The target is a bacterial polymerase nucleotidyl transferase domain-containing protein.

Target sequence: MNKKRNSIDCIKIKVAPILKNAGVLNASIFGSFARGEQTETSDVDLLVEFPQGKTLFDLVDLKMRLEEVLGTRVDVVTPNALSPKLLPFIQNELIPIL

Starting minibinder: SEREAILARFESEGAREILEVYFDKEEYFREIREEVGEDDPEGRRKVKIAAEMNFRFLYRTLAVELGLDPSQVRTLEDVIELYERQQEEAARQ

Here is the predicted structure of the unmutated complex.
């Protein structure tokens, strides 16, 4: 297993083609990577906006493809899965990647 | 109800708002699991993965709101145990 860290810039380069191919409209990094608090075992957390018609299964397929490319766990959350009550907890740390 | 009992354990308005979202998502994923049914194991696996991603976000967000270490939580039970331990320590001082 490769111990290579993924910086934000490296993450952007690796994931942008995959996000575009999946039809993702917007994407941001949040969580420990966005706060500069990541460790070697930290998940990559993405907020991803899908076009109309994408399903929960499409979300999981995207997560798995991203994990293959990044070599680390990736959690993908959509704006539709967020409520207005949760957005304030991450809004100030979002770093756009698409 | 169990929902009200859980909410009563927390004094933070922010924590209660996060828990309201947690309960809404529990129902959402319960409904999806019922729609997928037991005869589609790959679909059930994908629903489980999606749920785990959403709840991991919620537990960690709740931990941060309560001043707990988010790296130490994997479940709501972890949050409750760590929070109540924190409250007990504060009460001893």
């Amino acid at each position: 297993m490769n111990k290579k860290r993924n910086s934000i810039d490296c993450i952007k380069i690796k994931v942008a083609p995959i996000l575009k191919n999946a039809g993702v409209l917007n994407a941001s990094i949040f969580g420990s990577f966005a706060r500069g608090e990541q460790t070697e075992t930290s998940d990559v957390d993405l907020l991803v906006e899908f076009p109309q018609g994408k399903t929960l299964f499409d979300l999981v397929d995207l997560k798995m493809r991203l994990e293959e490319v990044l070599g680390t766990r990736v959690d993908v959350v959509t704006p539709n899965a967020l409520s207005p009550k949760l957005l304030p907890f991450i809004q100030n740390e979002l770093i756009p990647i698409l | 109800s169990e929902r009200e009992a859980i909410l009563a354990r927390f004094e933070s308005e922010g924590a209660r708002e996060i828990l309201e979202v947690y309960f809404d998502k529990e129902e959402y994923f319960r409904e999806i699991r019922e729609e997928v049914g037991e005869d589609d194991p790959e679909g059930r696996r994908k629903v489980k993965i999606a749920a785990e991603m959403n709840f991991r976000f919620l537990y960690r967000t709740l931990a941060v709101e309560l001043g707990l270490d988010p790296s130490q939580v994997r479940t709501l039970e972890d949050v409750i145990e760590l929070y109540e331990r924190q409250q007990e320590e504060a009460a001893r001082q």

All structures and changes in binding described here were predicted by computation, and none was measured.

## Mutant 1: D24E

D24E was predicted to be tolerated. Asp24, on the binder's second helix, had no stable partner, and the longer glutamate only grazed target Lys85. The starting design remained the parent.

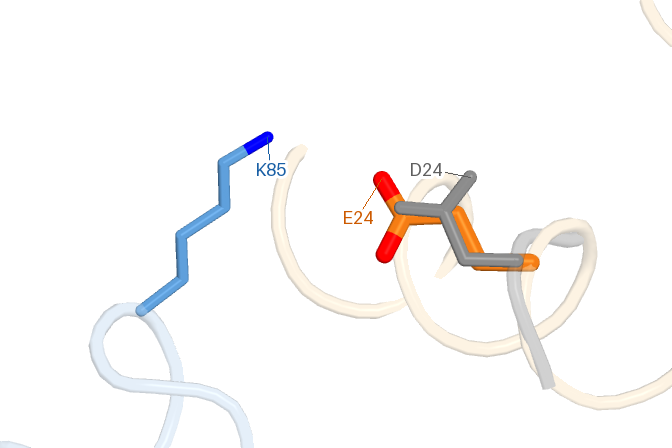
D24E beside target Lys85, with the old side chain in gray, the new one in orange and target residues in blue. The close-ups each come from a single predicted structure, whose polar contacts are dashed; the text counts only contacts that most of the models share.

## Mutant 2: K25R/R56M/L58R

With K25R/R56M/L58R, predicted affinity decreased. Arg25 lost the hydrogen bond that lysine had made to the backbone of target Ala81. On the binder's third helix, Met56 touched target Asp75 but could not replace arginine's salt bridge to it, and Arg58 gave up leucine's packing against target Leu86. The binder shifted, pulling its Ile18 off target Leu86 and Phe89. Any of these losses could have mattered, and the mutations were dropped.

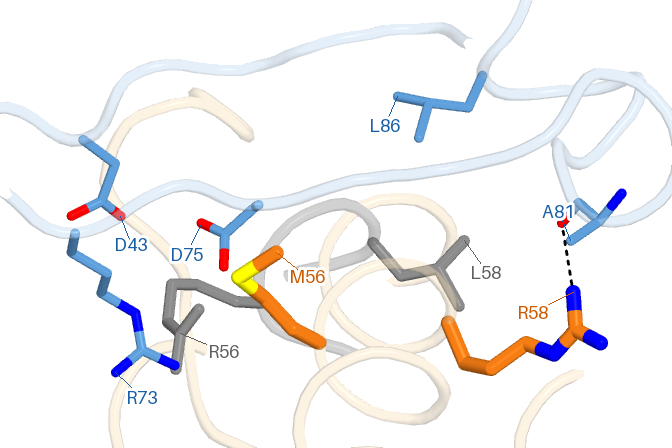
R56M and L58R with target Asp43, Arg73, Asp75, Ala81 and Leu86.

## Mutant 3: F57V/L58I

F57V/L58I came out ahead in the prediction and became the parent. Binder Phe57 had lain against target Phe30, Leu82, Leu86 and Ile90, whereas valine kept only Phe30, and Ile58 merely brushed Leu86. However, binder Arg60 gained salt bridges to target Asp45 and Asp75, and binder Glu17 reached target Phe89. Perhaps removing the ring let the helix settle nearer the acidic residues, though neither mutation was tested alone.

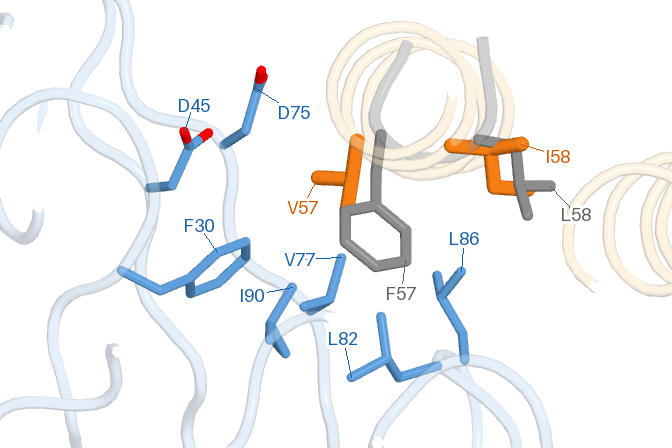
F57V and L58I with target Phe30, Asp45, Asp75, Val77, Leu82, Leu86 and Ile90.

## Mutant 4: D24T/V57M/R74K

D24T/V57M/R74K was computed to be unfavorable. In the new parent, binder Asp24 formed a salt bridge with target Lys85, which threonine could not keep. Met57 reached beyond target Phe30 to Val77 and Leu82, while binder loop position 74 had no lasting contact as either arginine or lysine. The extra hydrophobic packing did not yield a net gain, and the parent was retained.

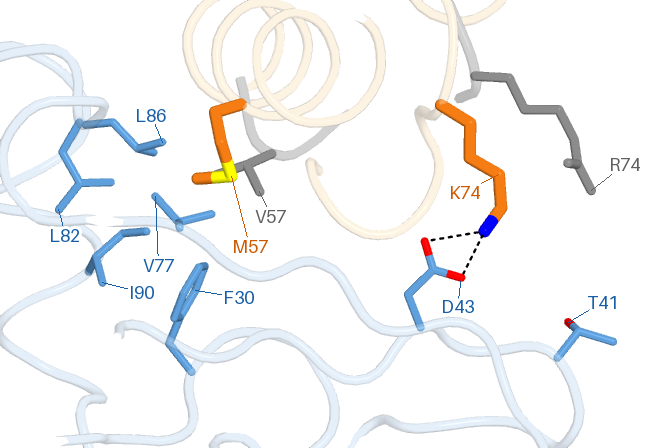
V57M and R74K with target Phe30, Thr41, Asp43, Val77, Leu82, Leu86 and Ile90.

## Mutant 5: K46Q/T61A

Predicted affinity fell with K46Q/T61A, so neither mutation was kept. Gln46, on the binder's third helix, still lay against target Phe57 and Val60 but lacked lysine's salt bridge to Asp61. Binder Thr61 had packed against target Leu86 and Phe89, and alanine only skimmed Leu86. The lost charge pair and the thinner packing were both plausible causes.

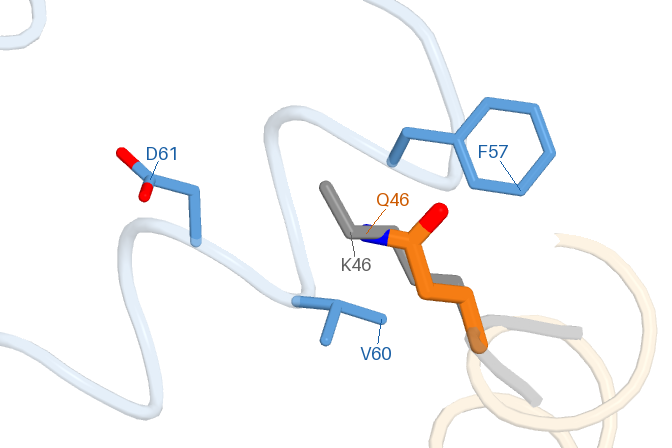
K46Q with target Phe57, Val60 and Asp61.

## Mutant 6: M53L/V57A

M53L/V57A was predicted to be severely damaging and was discarded. Binder Met53 had extended among target Leu59, Lys63, Asp75 and Val76, and leucine no longer reached Val76. Ala57 lost valine's contact with target Phe30. Both changes shortened side chains in the middle of the interface, probably loosening the fit.

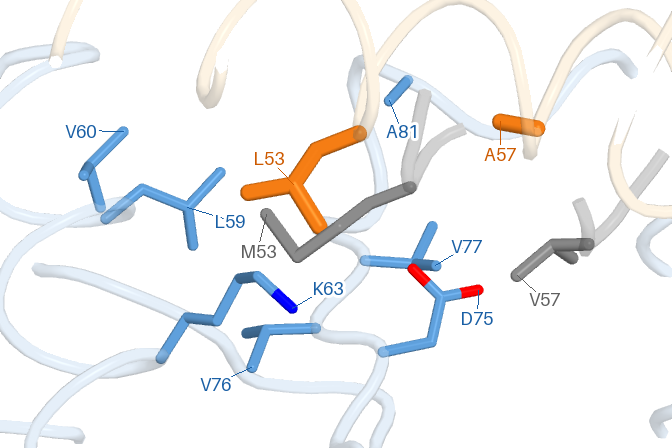
M53L and V57A with target Leu59, Val60, Lys63, Asp75, Val76, Val77 and Ala81.

## Mutant 7: I18Q/K46V/A50R

I18Q/K46V/A50R came out far behind in the prediction and was set aside. The binder could not be placed reliably, so only the old contacts offered clues. Binder Ile18 had covered target Leu86 and Phe89, Lys46 had paired with target Asp61, and Ala50 had sat against target Leu56. A polar group on a hydrophobic patch, a lost charge or a bulky arginine in a close fit could each have been responsible.

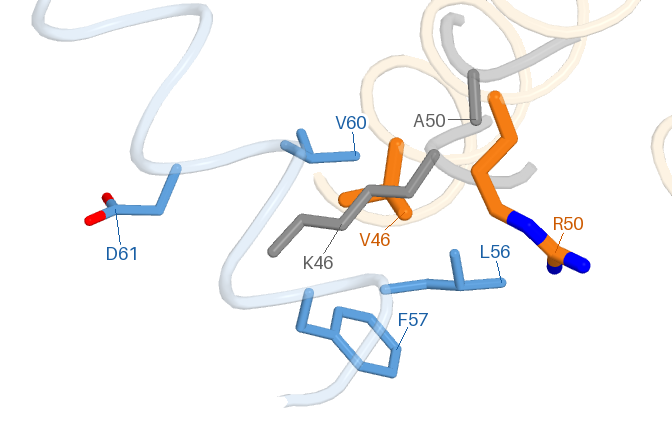
K46V and A50R with target Leu56, Phe57, Val60 and Asp61.

## Mutant 8: I18Y/R56K

For I18Y/R56K, predicted affinity dropped sharply, and the parent stayed. Tyr18, on the binder's second helix, lay against target Lys85 instead of Leu86 and Phe89. Lys56 kept the salt bridge to target Asp75 and added one to Asp43, but the binder moved, and its Val21 left target Ser83 and Lys85. With the charge pairing preserved, a poorly fitting tyrosine seemed the likelier cause, though it was not isolated.

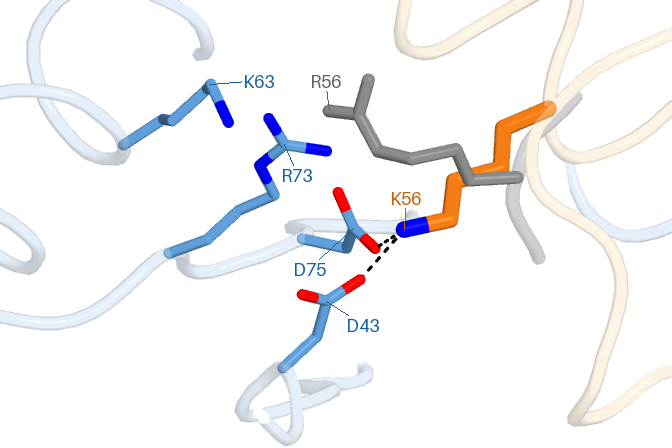
R56K with target Asp43, Lys63, Arg73 and Asp75.

## Mutant 9: M53L

M53L alone was computed to be strongly unfavorable and was not kept. Leucine retained target Lys63 and Asp75 but lost Leu59 and Val76, and binder Phe29 came away from target Leu56. The site seemed to need methionine's long, unbranched chain, which leucine could not imitate despite similar hydrophobicity. This mutation could by itself have accounted for the large decline with M53L/V57A.

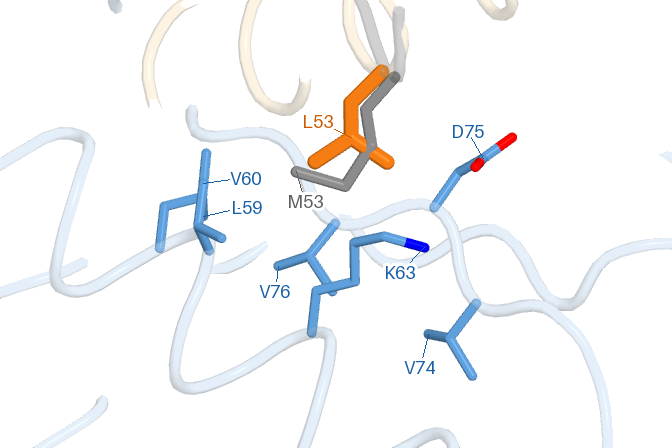
M53L with target Leu59, Val60, Lys63, Val74, Asp75 and Val76.

## Mutant 10: K25F/V57A

K25F/V57A lowered predicted affinity and was dropped. Binder Phe25 packed against target Ala81 and Leu82, but its ring could not donate lysine's hydrogen bond to the Ala81 backbone. Ala57 still touched target Phe30 here, with less side chain to offer than valine. Either change might explain the decline.

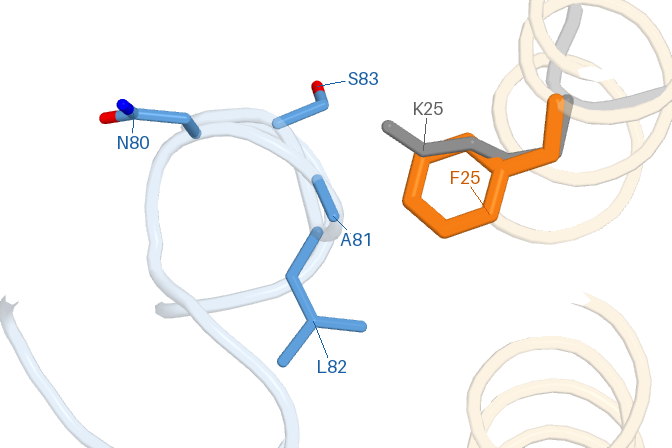
K25F with target Asn80, Ala81, Leu82 and Ser83.

## Mutant 11: I18V/V47E/M53F

I18V/V47E/M53F was predicted to be highly damaging, leaving the parent in place. No dependable binding arrangement emerged. The mutations shortened binder Ile18 over target Leu86 and Phe89, put a charge where Val47 had grazed target Leu56 and Phe57, and replaced flexible Met53 with a rigid ring. The ring was a natural suspect after M53L, but the three effects could not be separated.

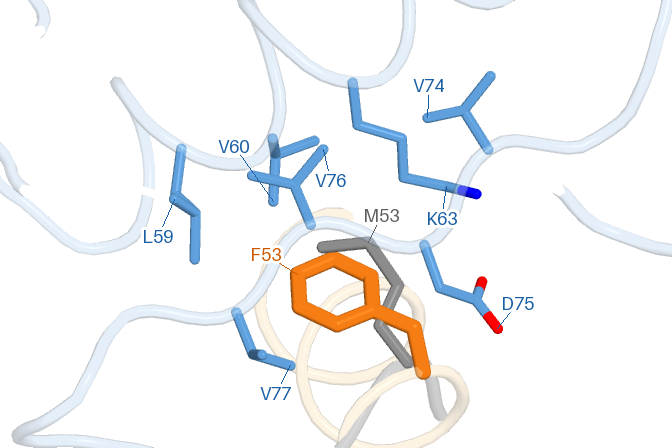
M53F with target Leu59, Val60, Lys63, Val74, Asp75, Val76 and Val77.

## Mutant 12: T61I

T61I increased predicted affinity and was carried forward. On the binder's third helix, threonine had contacted target Leu86 and Phe89, whereas isoleucine packed against Phe89 and Ile90. Exchanging a hydroxyl for a larger hydrocarbon group probably suited this nonpolar patch, consistent with the decline when alanine was tried here alongside K46Q. Binder Arg60 also packed against target Asp43, while binder Glu17 and Ile32 lost their contacts with target Phe89 and Leu56, respectively.

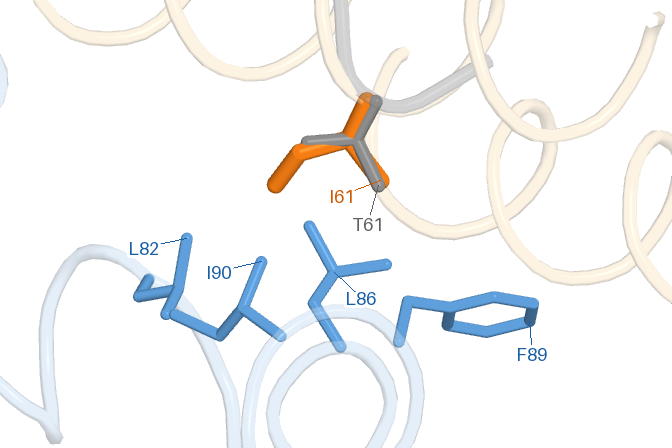
T61I with target Leu82, Leu86, Phe89 and Ile90.

## Mutant 13: M53K/N54L

M53K/N54L came out behind in the prediction and was not adopted. Binder Lys53, long and unbranched, kept all of methionine's partners and added a hydrogen bond to the backbone of target Val76. Leu54 packed against target Ala81, which asparagine had only brushed. The contacts alone did not explain the decline, although partly burying a positive charge near target Lys63 may have been costly.

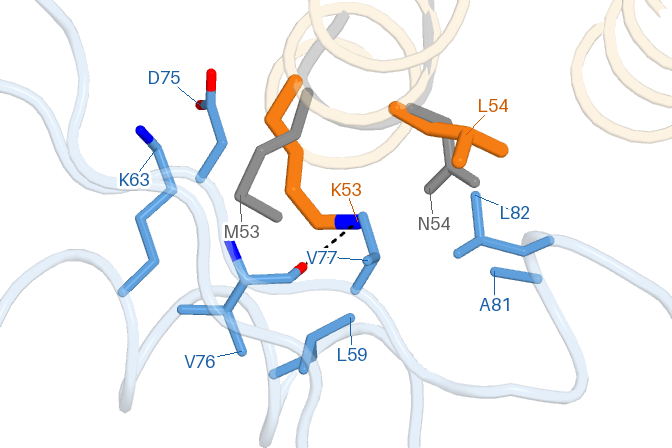
M53K and N54L with target Leu59, Lys63, Asp75, Val76, Val77, Ala81 and Leu82.

## Mutant 14: V21A/R45K

V21A/R45K left predicted affinity essentially unchanged, and the parent was retained. Binder Ala21 kept target Leu86 but let go of Ser83 and Lys85, which binder Lys25 and Asp24 respectively picked up, perhaps in compensation. Binder Arg45 had only grazed target Met64, and lysine there found no steady partner.

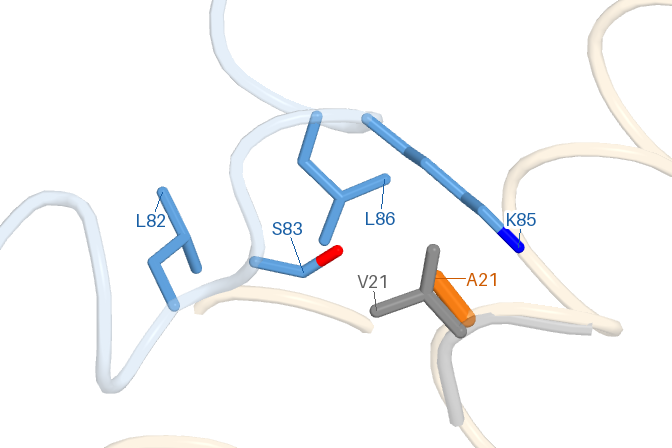
V21A with target Leu82, Ser83, Lys85 and Leu86.

## Mutant 15: E35A

E35A was predicted to be neutral and was not carried forward. Position 35, on the binder's second helix, made no persistent contact with either side chain, so there was presumably little to gain or lose.

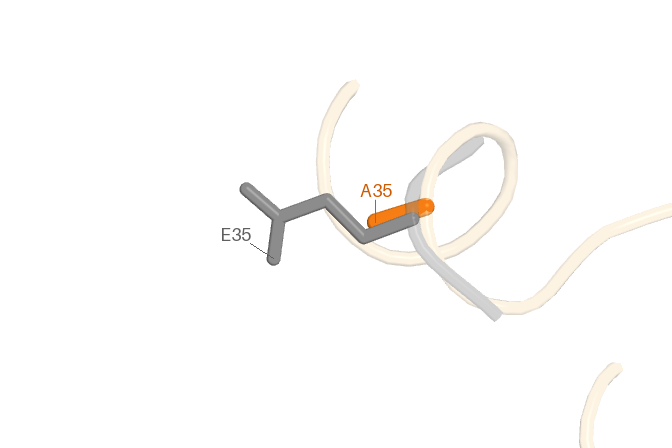
E35A, with no target residue close enough to be drawn.

## Mutant 16: K25R/Y28Q/S71N

K25R/Y28Q/S71N was predicted to be advantageous and replaced the parent. Binder Arg25 kept lysine's hydrogen bonds to the backbone of target Asn80 and Ala81 and added packing against Ala81 and Ser83. Position 28 had no stable contact before or after. In a binder loop, Ser71 had lacked a partner, but asparagine hydrogen-bonded to target Ser32, Ser42 and the Glu37 backbone and rested against Thr39.

This new polar foothold was a plausible source of the gain, though no mutation was isolated. Arg25 had made no lasting contact in K25R/R56M/L58R, so its role seemed to depend on how the binder sat.

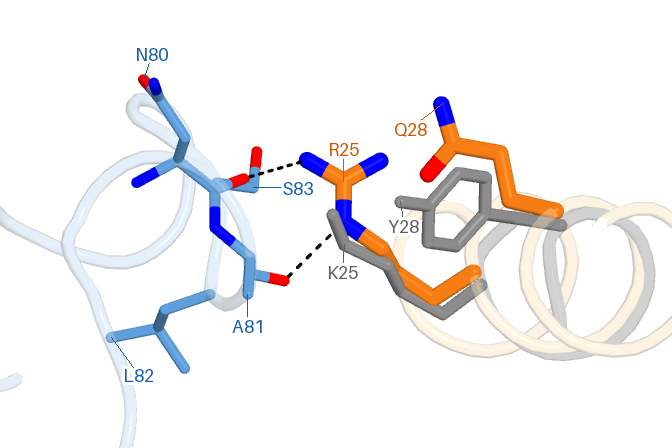
K25R and Y28Q with target Asn80, Ala81, Leu82 and Ser83.

## What the target wants from a binder

The best design combined K25R/Y28Q/F57V/L58I/T61I/S71N. It came out far ahead of the starting design in the prediction, with a confidently modelled interface.

Final sequence: SEREAILARFESEGAREILEVYFDREEQFREIREEVGEDDPEGRRKVKIAAEMNFRVIYRILAVELGLDPNQVRTLEDVIELYERQQEEAARQ

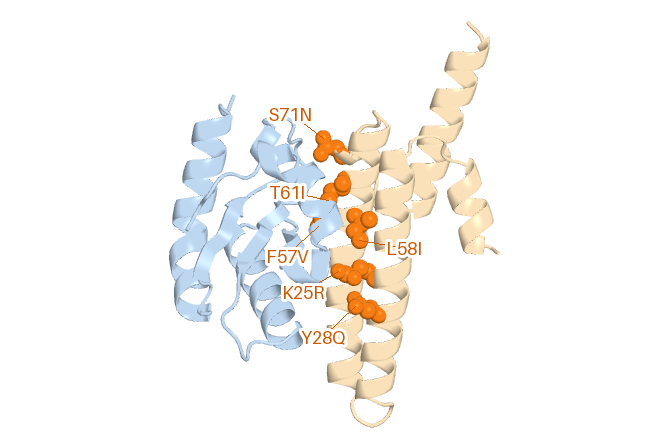
The final complex, with the target in pale blue, the binder in pale orange and side chains that differ from the start as orange spheres.

The predictions favored a hydrophobic core with well-matched side chains. Binder Met53 reached target Leu59 and Val76, and Val57 met target Phe30 and Val77. Binder Ile18, Ile58 and Ile61 covered the patch of target Leu86, Phe89 and Ile90, while Phe29 and Ala50 lay against target Leu56. The clearest evidence, from single mutations, supported methionine at 53 and isoleucine at 61.

Around this core, the favored designs offered positive charges to the target's aspartates: binder Lys46 to Asp61, Arg56 to Asp75, and Arg60 to Asp43, Asp45 and Asp75. They also supplied hydrogen-bonding side chains, with binder Arg25 at the backbone of target Asn80 and Ala81, and Asn71 at target Ser32, Glu37 and Ser42.

The predictions argued most directly against leucine at binder position 53. On the weaker evidence of combined mutations, they also disfavored replacing Ile18 or Met53 with the other residues tried, putting alanine or methionine at 57, crowding Ala50, and removing the positive charge at 25, 46 or 56. The peripheral changes tried at 21, 35 and 45, like glutamate at 24, made little predicted difference.